The target is an invasion protein B-like protein from Gammaproteobacteria.

Target sequence: MTNVFRFSTVALVVAMFMGQAAPALAQSNGSNGADDVKITHYNDWEVRCPKSGPAQDDCEMTQLINGPDGNKPIMRVVMGYPPQIDTAAMIFILPLGTRLAPGVQLSIDGDQPRRFPFQICLEQGCRADFPIENDLLAKMKRGTKANVTIVGPKGDQIDLAISLSGFTDANSAIAK

Starting minibinder: SNLMKEFFSKEFYEAIVELLEKIKEKYLEVKKTNPEEAEELRELGKLLAEFFGKYYAKGNEKLQKIIKELEEALA

The predicted pose of the binder on its target:
Amino acid sequence: MTNVFRFSTVALVVAMFMGQAAPALAQSNGSNGADDVKITHYNDWEVRCPKSGPAQDDCEMTQLINGPDGNKPIMRVVMGYPPQIDTAAMIFILPLGTRLAPGVQLSIDGDQPRRFPFQICLEQGCRADFPIENDLLAKMKRGTKANVTIVGPKGDQIDLAISLSGFTDANSAIAK
Amino acid sequence: SNLMKEFFSKEFYEAIVELLEKIKEKYLEVKKTNPEEAEELRELGKLLAEFFGKYYAKGNEKLQKIIKELEEALA
Repeated sequence: MTNVFRFSTVALVVAMFMGQAAPALAQSNGSNGADDVKITHYNDWEVRCPKSGPAQDDCEMTQLINGPDGNKPIMRVVMGYPPQIDTAAMIFILPLGTRLAPGVQLSIDGDQPRRFPFQICLEQGCRADFPIENDLLAKMKRGTKANVTIVGPKGDQIDLAISLSGFTDANSAIAK
Repeated sequence: SNLMKEFFSKEFYEAIVELLEKIKEKYLEVKKTNPEEAEELRELGKLLAEFFGKYYAKGNEKLQKIIKELEEALA
């Protein structure tokens, strides 16, 4: 009577959210093209700024993180200063199939982990978006590595490392 | 750049309210009949309520209300 379902209740709830919230969620439009974006590297961080147009002040900093295999990117990290809040914000984009209920854990140089939920999964991946409070920002400016922990489709723990090399300079270039 | 502009959109807040309402409803539906799924929903619901309460609920009475209702249901 009850064990015919192969899907966890959490997966069903998230699927309903994605289907019903799709008009409200981000479609990645990308930039208007590579020629309209100025790219500057700060060690392991890439800063991308629109050259002109209505978004010319909307710089972002990004990293692409490979999985354990070393040859396949599995996480995109984007940081920016959205106009709706007075802090920085971070976006993690992780593969479809990542287990959602555990969320994402973030630790700076092995400190006490913080846990953030996923909000939505799109074709490009599942997003965990969060504001960066000043104490977390300060730790990232002083830190060497941000460790991200997720739970993969087989229930396995996957540990990813974000380099903080160049973080302070990249942040200074984009902060408002 | 487009990712950041949608970070706190009005449509995003409405989707969050709907998500929290559905988690509450599903938890209450399964809590007696499927303890393992109920505990997964409880864990997810607590994470979402804490996160959205901390970062998104300021100045949003509708979101504050559903977060409180969810916390009470999960208690």

Every binding outcome here is a prediction drawn from a modelled interface, so structures and outcomes alike are computed rather than measured.

## Trial 1: K5→Y

Binding-wise, the K5→Y variant is predicted to be impaired relative to the parent, meaning the best design so far. K5, in the binder's first helix, only grazes target Q84. With tyrosine there, the complex cannot be modelled reliably. So faint an original contact doesn't explain the loss, and the starting design remains the parent.

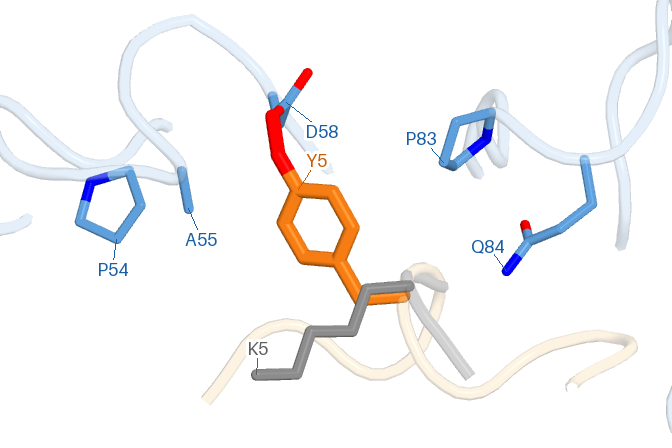
K5→Y, with the old side chain in gray, the new one in orange, and target residues including D58, P83 and Q84 in blue. Each close-up shows one of several predicted models, with close polar atoms joined by dashes; a bond that most other predictions lack is treated as absent in the text.

## Trial 2: E6→A

As a result of E6→A, predicted affinity drops, and the change is discarded. E6, in helix 1, makes only marginal contact with target L25, yet the alanine variant has no dependable binding mode. Removing a negative charge may matter, but the contacts don't show how.

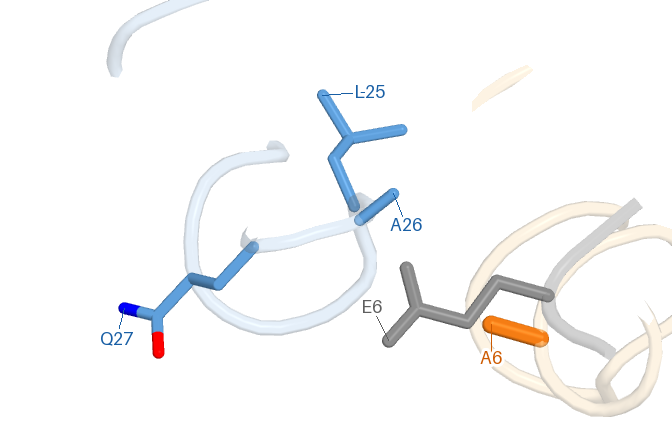
E6→A, overlaid on the parent's pose, with target L25, A26 and Q27.

## Trial 3: F51→Y

The F51→Y substitution is predicted to reduce affinity. F51, in helix 3, rests against a hydrophobic patch of target F116, P117 and F130, whereas the variant cannot be placed with confidence. Tyrosine adds only a hydroxyl, so a plausible reading is that this patch penalizes burying a polar group. F51 stays.

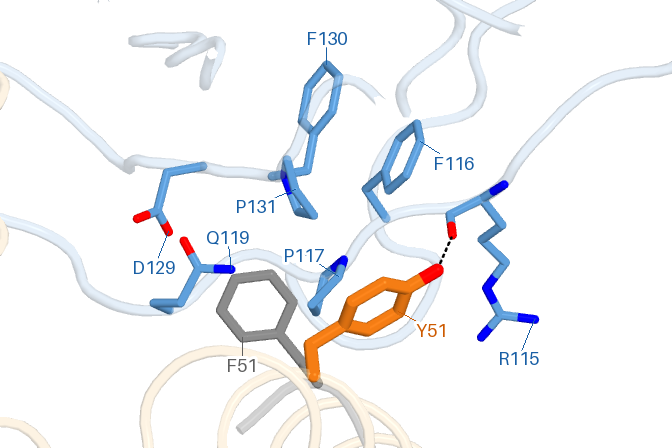
F51→Y with target residues including F116, P117, F130 and P131.

## Trial 4: K54→R

Assessed for binding, the K54→R variant is expected to hold the target about as strongly as the parent. The helix 3 lysine forms a salt bridge with target E133, and arginine preserves it, suggesting that either positive side chain will do. The parent keeps its lysine.

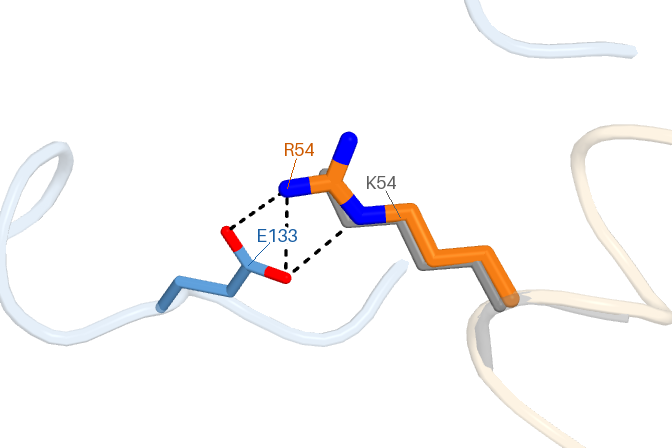
K54→R with target E133.

## Trial 5: F7→W

The change is F7→W, and the predicted outcome is a decline in binding. F7, in helix 1, lies against target P82, A89 and D129. The tryptophan variant yields no trustworthy complex, perhaps because the larger double ring is hard to fit without disturbing its neighbours. It is not kept.

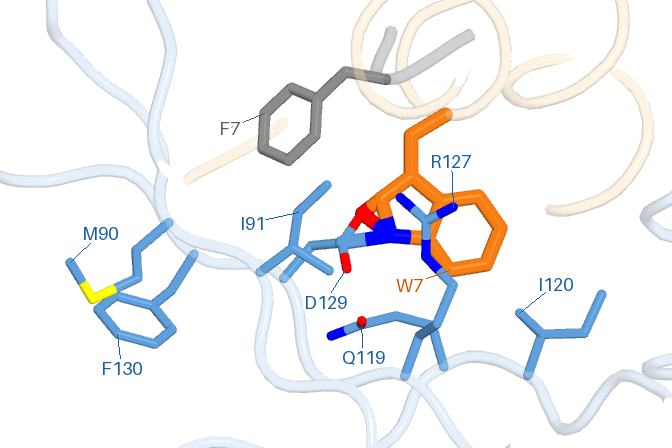
F7→W with target residues including I91, R127, D129 and F130.

## Trial 6: L3→F + K54→N

Modelled binding is impaired in the L3→F + K54→N variant, so the parent stands. L3, in helix 1, skims several target residues, including V78 and I91, while binder K54 pairs with target E133. The variant has no reliable placement. Neutral asparagine cannot keep the salt bridge, and phenylalanine adds bulk, but their effects can't be separated here.

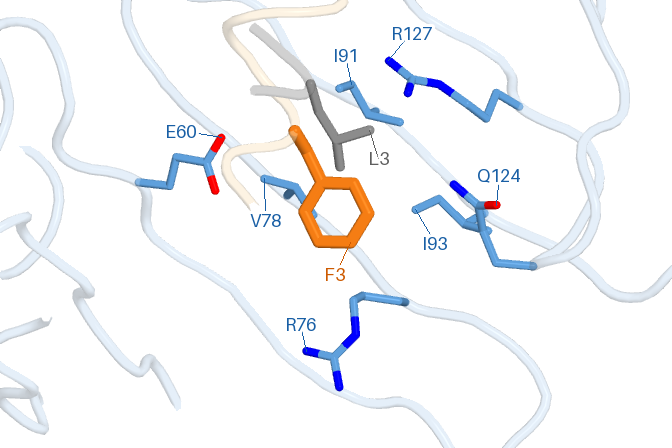
L3→F with target residues including E60, V78, I91 and R127.

## Trial 7: F8→I

With F8→I, predicted affinity is essentially neither gained nor lost. F8, in helix 1, leans on target loop residues Q84 and I85, while the smaller isoleucine just brushes Q84. New backbone-mediated hydrogen bonds from the binder's N-terminal residues to target D58 and E60 may compensate. The parent retains F8.

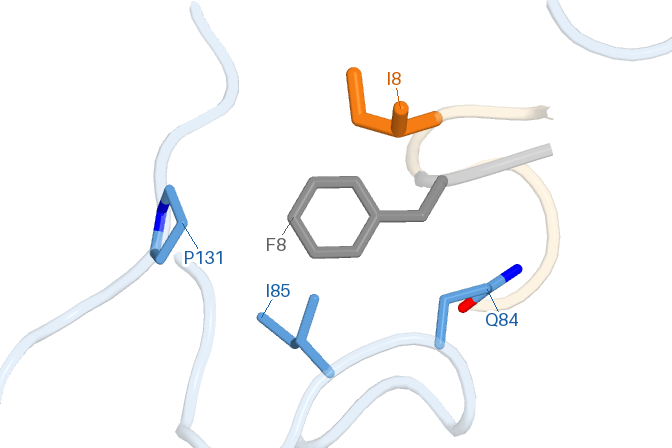
F8→I with target Q84, I85 and P131.

## Trial 8: M4→Y + E40→A

The M4→Y + E40→A double substitution reduces computed affinity and is dropped. M4, in helix 1, nestles against target E60, V78, M79, G80, P82, A89 and I91, whereas E40, in helix 3, hardly reaches target S8 and V10. No convincing complex emerges for the variant. A rigid ring may fit poorly where flexible methionine sat, though E40→A could also contribute.

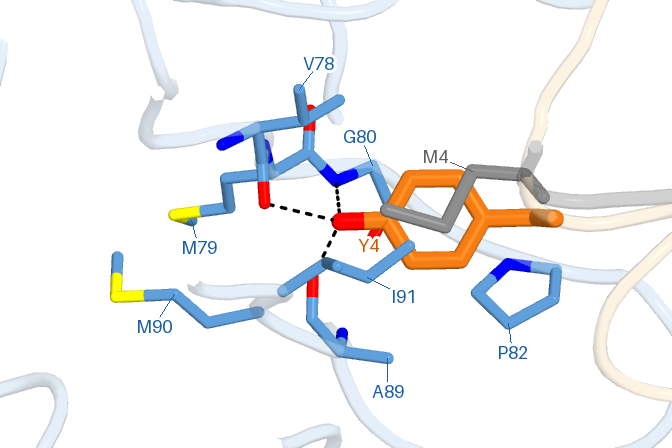
M4→Y with target residues including V78, G80, P82 and I91.

## Trial 9: K54→F

The K54→F variant is predicted to bind the target less strongly than the parent. Phenylalanine cannot form the salt bridge to target E133, and the binder's position becomes uncertain. Since arginine is tolerated, positive charge looks like the useful property here. K54 stays.

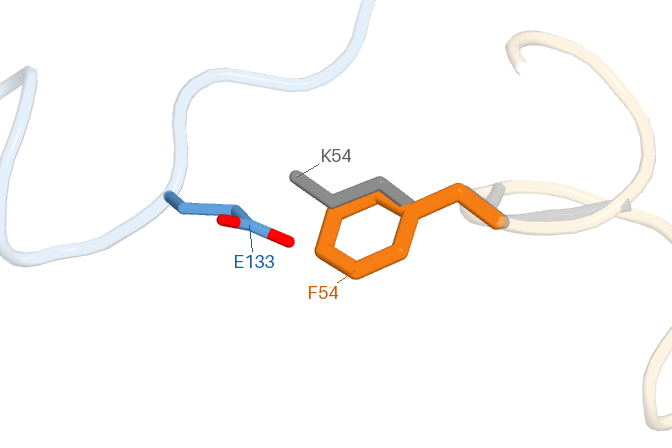
K54→F, overlaid on the parent's pose, with target E133.

## Trial 10: L44→F

The binder receives L44→F, and the outcome is a large predicted improvement. L44, in helix 3, contacts target A101. Phenylalanine keeps that contact and also reaches target V10 and L100, spanning a helix and a loop. Nearby, binder E43 gains packing against target A101, and binder L47 against target F116. The ring probably fills hydrophobic space that leucine leaves open. This variant becomes the parent.

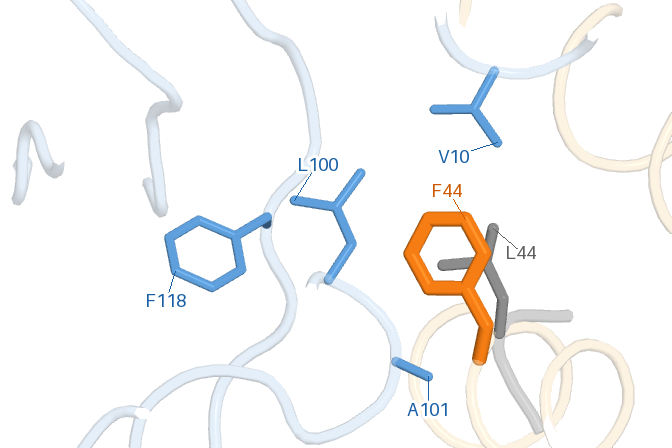
L44→F with target V10, L100, A101 and F118.

## Trial 11: K5→Y + F7→L

Binding-wise, the K5→Y + F7→L variant is predicted to be improved, and both helix 1 changes carry forward. Y5 keeps the backbone hydrogen bond to target Q84 that K5 makes in the current parent, and adds packing against target P83 and a hydrogen bond to target D58. L7 gives up phenylalanine's contacts with target P82, Q84, I85, A89 and F130, keeping D129 and picking up I91.

K5→Y alone was unfavorable in trial 1, so context matters. The smaller leucine may let the helix settle in a way that suits tyrosine, but F44 is now present too, and neither new change can take sole credit.

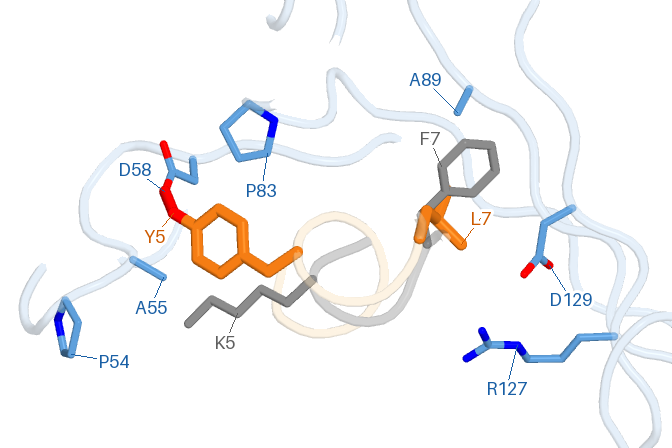
K5→Y + F7→L with target residues including D58, P83, A89 and D129.

## Trial 12: F12→R

As a result of F12→R, predicted affinity rises sharply. F12, in helix 2, scarcely meets target Q119 in the parent. Arginine hydrogen-bonds to that glutamine and forms a salt bridge with target D129, although it also comes near the like-charged target R127. Elsewhere, binder Y5 loses its bond to target D58, while binder Y5 and F8 gain contacts with target Q84.

The likely lesson is that an underused hydrophobic residue facing polar groups does better as one that can pair with them. R12 joins the parent.

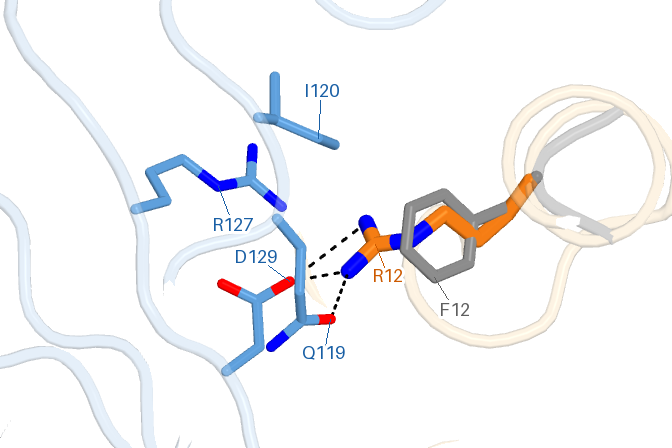
F12→R with target Q119, I120, R127 and D129.

## Trial 13: K22→E

The K22→E substitution is roughly neutral for predicted affinity. K22, in helix 2, lightly touches target V13 and F17, and glutamate lies against target F17. Neither forms a salt bridge, which may be why reversing the charge matters so little. The parent is unchanged.

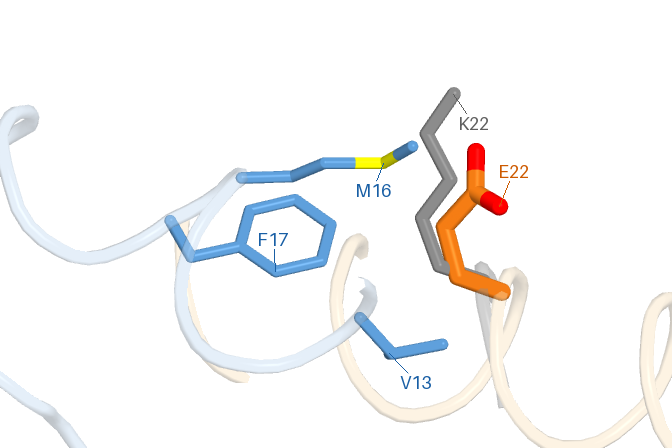
K22→E with target V13, M16 and F17.

## Trial 14: L3→H + L7→W

The L3→H + L7→W variant is expected to bind less strongly than the parent and is set aside. Both helix 1 leucines contact target I91, and L7 also meets target D129. H3 adds hydrogen bonds to target E60 and packing against target V78, while W7 spreads over target P82, A89, D129, F130 and P131.

However, binder F8 loses its packing with target P82 and its backbone hydrogen bond to target Q84, and binder Y5 stops packing against that glutamine. The new contacts may come at the expense of the grip on this loop. That fits tryptophan's showing in trial 5, though histidine could share the blame.

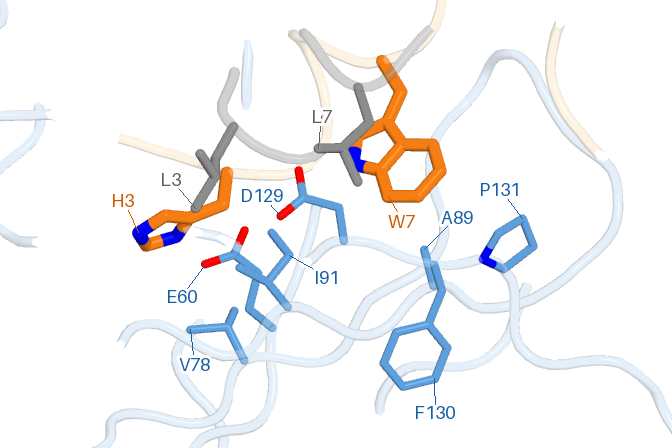
L3→H + L7→W with target residues including E60, I91, D129 and F130.

## Trial 15: E18→R

The change is E18→R, and the prediction is essentially no change in binding. Either side chain at this helix 2 position lies against target F17 and hydrogen-bonds to target Q20. Reach and a polar tip seem to count for more than the sign of the charge. E18 stays.

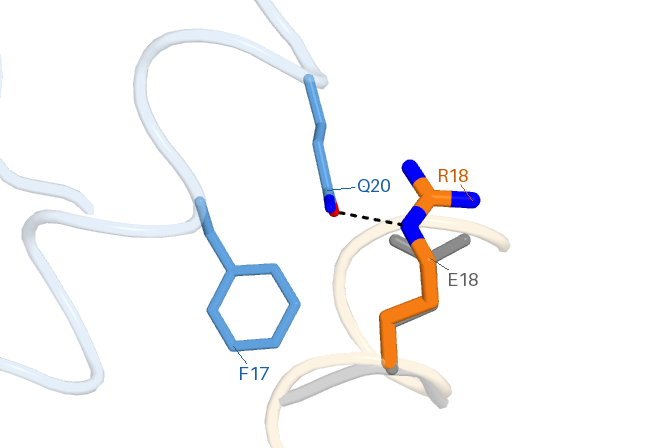
E18→R with target F17 and Q20.

## Trial 16: L3→I

In modelled binding, the L3→I variant is about unchanged. Isoleucine sits against target I91 just as leucine does, so the two similarly sized aliphatic residues appear interchangeable. An added hydrogen bond from binder S1 to target E60 brings no clear benefit, and the parent keeps L3.

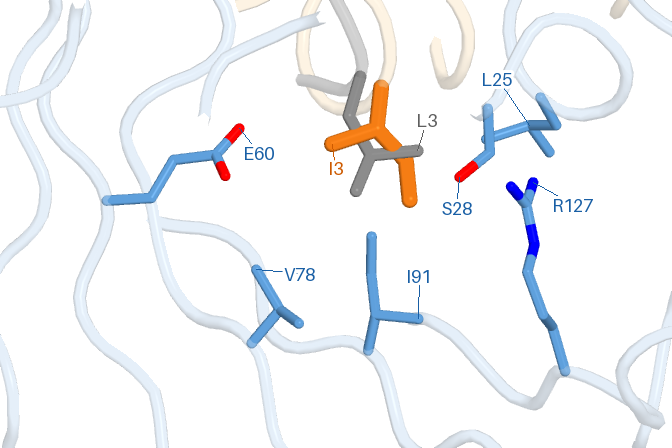
L3→I with target residues including E60, V78 and I91.

## Trial 17: N2→D + L47→F

With N2→D + L47→F, predicted affinity falls, and neither change is kept. N2, in the binder's N-terminal loop, grazes target S28 and D58, while aspartate grazes only the serine. In helix 3, F47 keeps leucine's contacts with target R115 and P117 and adds target F116.

Meanwhile, binder E40 lets go of target S8 and V10, binder E43 leaves target A101, and binder E6 approaches the like-charged target D129. A shift of helix 3, charge repulsion or both could be responsible, and neither change is tested alone.

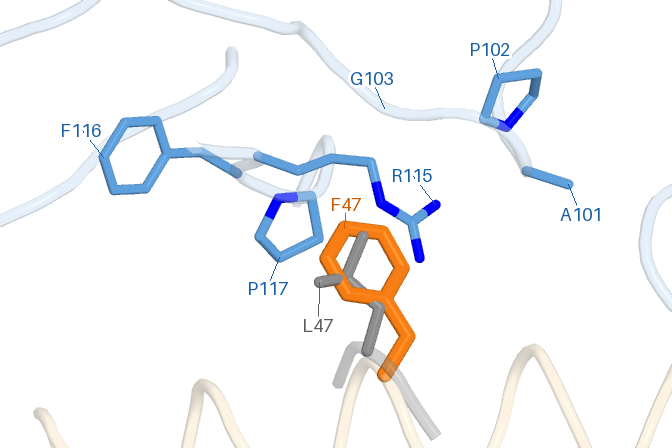
L47→F with target residues including A101, R115, F116 and P117.

## The resulting design

The best design is the one from trial 12, which carries K5→Y + F7→L + F12→R + L44→F. It is predicted to bind far better than the start, and its interface is modelled with confidence.

Final sequence: SNLMYELFSKERYEAIVELLEKIKEKYLEVKKTNPEEAEELREFGKLLAEFFGKYYAKGNEKLQKIIKELEEALA

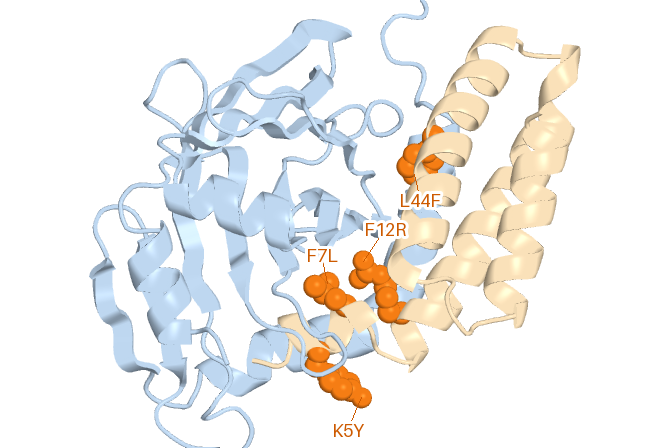
The whole final complex, with the target pale blue, the binder pale orange and the side chains that differ from the start as orange spheres.

## What this target wants

The predictions favor hydrophobic packing bordered by matched charges. The clearest gains come from phenylalanine at binder position 44, against target V10, V14 and A101 in the final model, and arginine at position 12, paired with target Q119 and D129. They also favor keeping phenylalanine at 51, on the target's F116, P117 and F130 patch, and lysine or arginine at 54, opposite target E133.

In binder helix 1, the favored arrangement has leucine or isoleucine at 3, methionine at 4 against the target strands around V78 and I91, and glutamate at 6, which ends up paired with target R127. Binder Y5 and L7 are supported as a pair, with Y5 and F8 holding the target loop around Q84. Binder positions 18 and 22 tolerate charge reversal.

The predictions argue against tyrosine at binder position 51, alanine at 6, tryptophan at 7 and loss of the positive charge at 54. Aromatic rings at 3, 4 and 47 are also suspect, though they appear only in paired changes. In these models, a larger side chain can gain contacts of its own while the design as a whole gets worse, so check what its neighbours lose.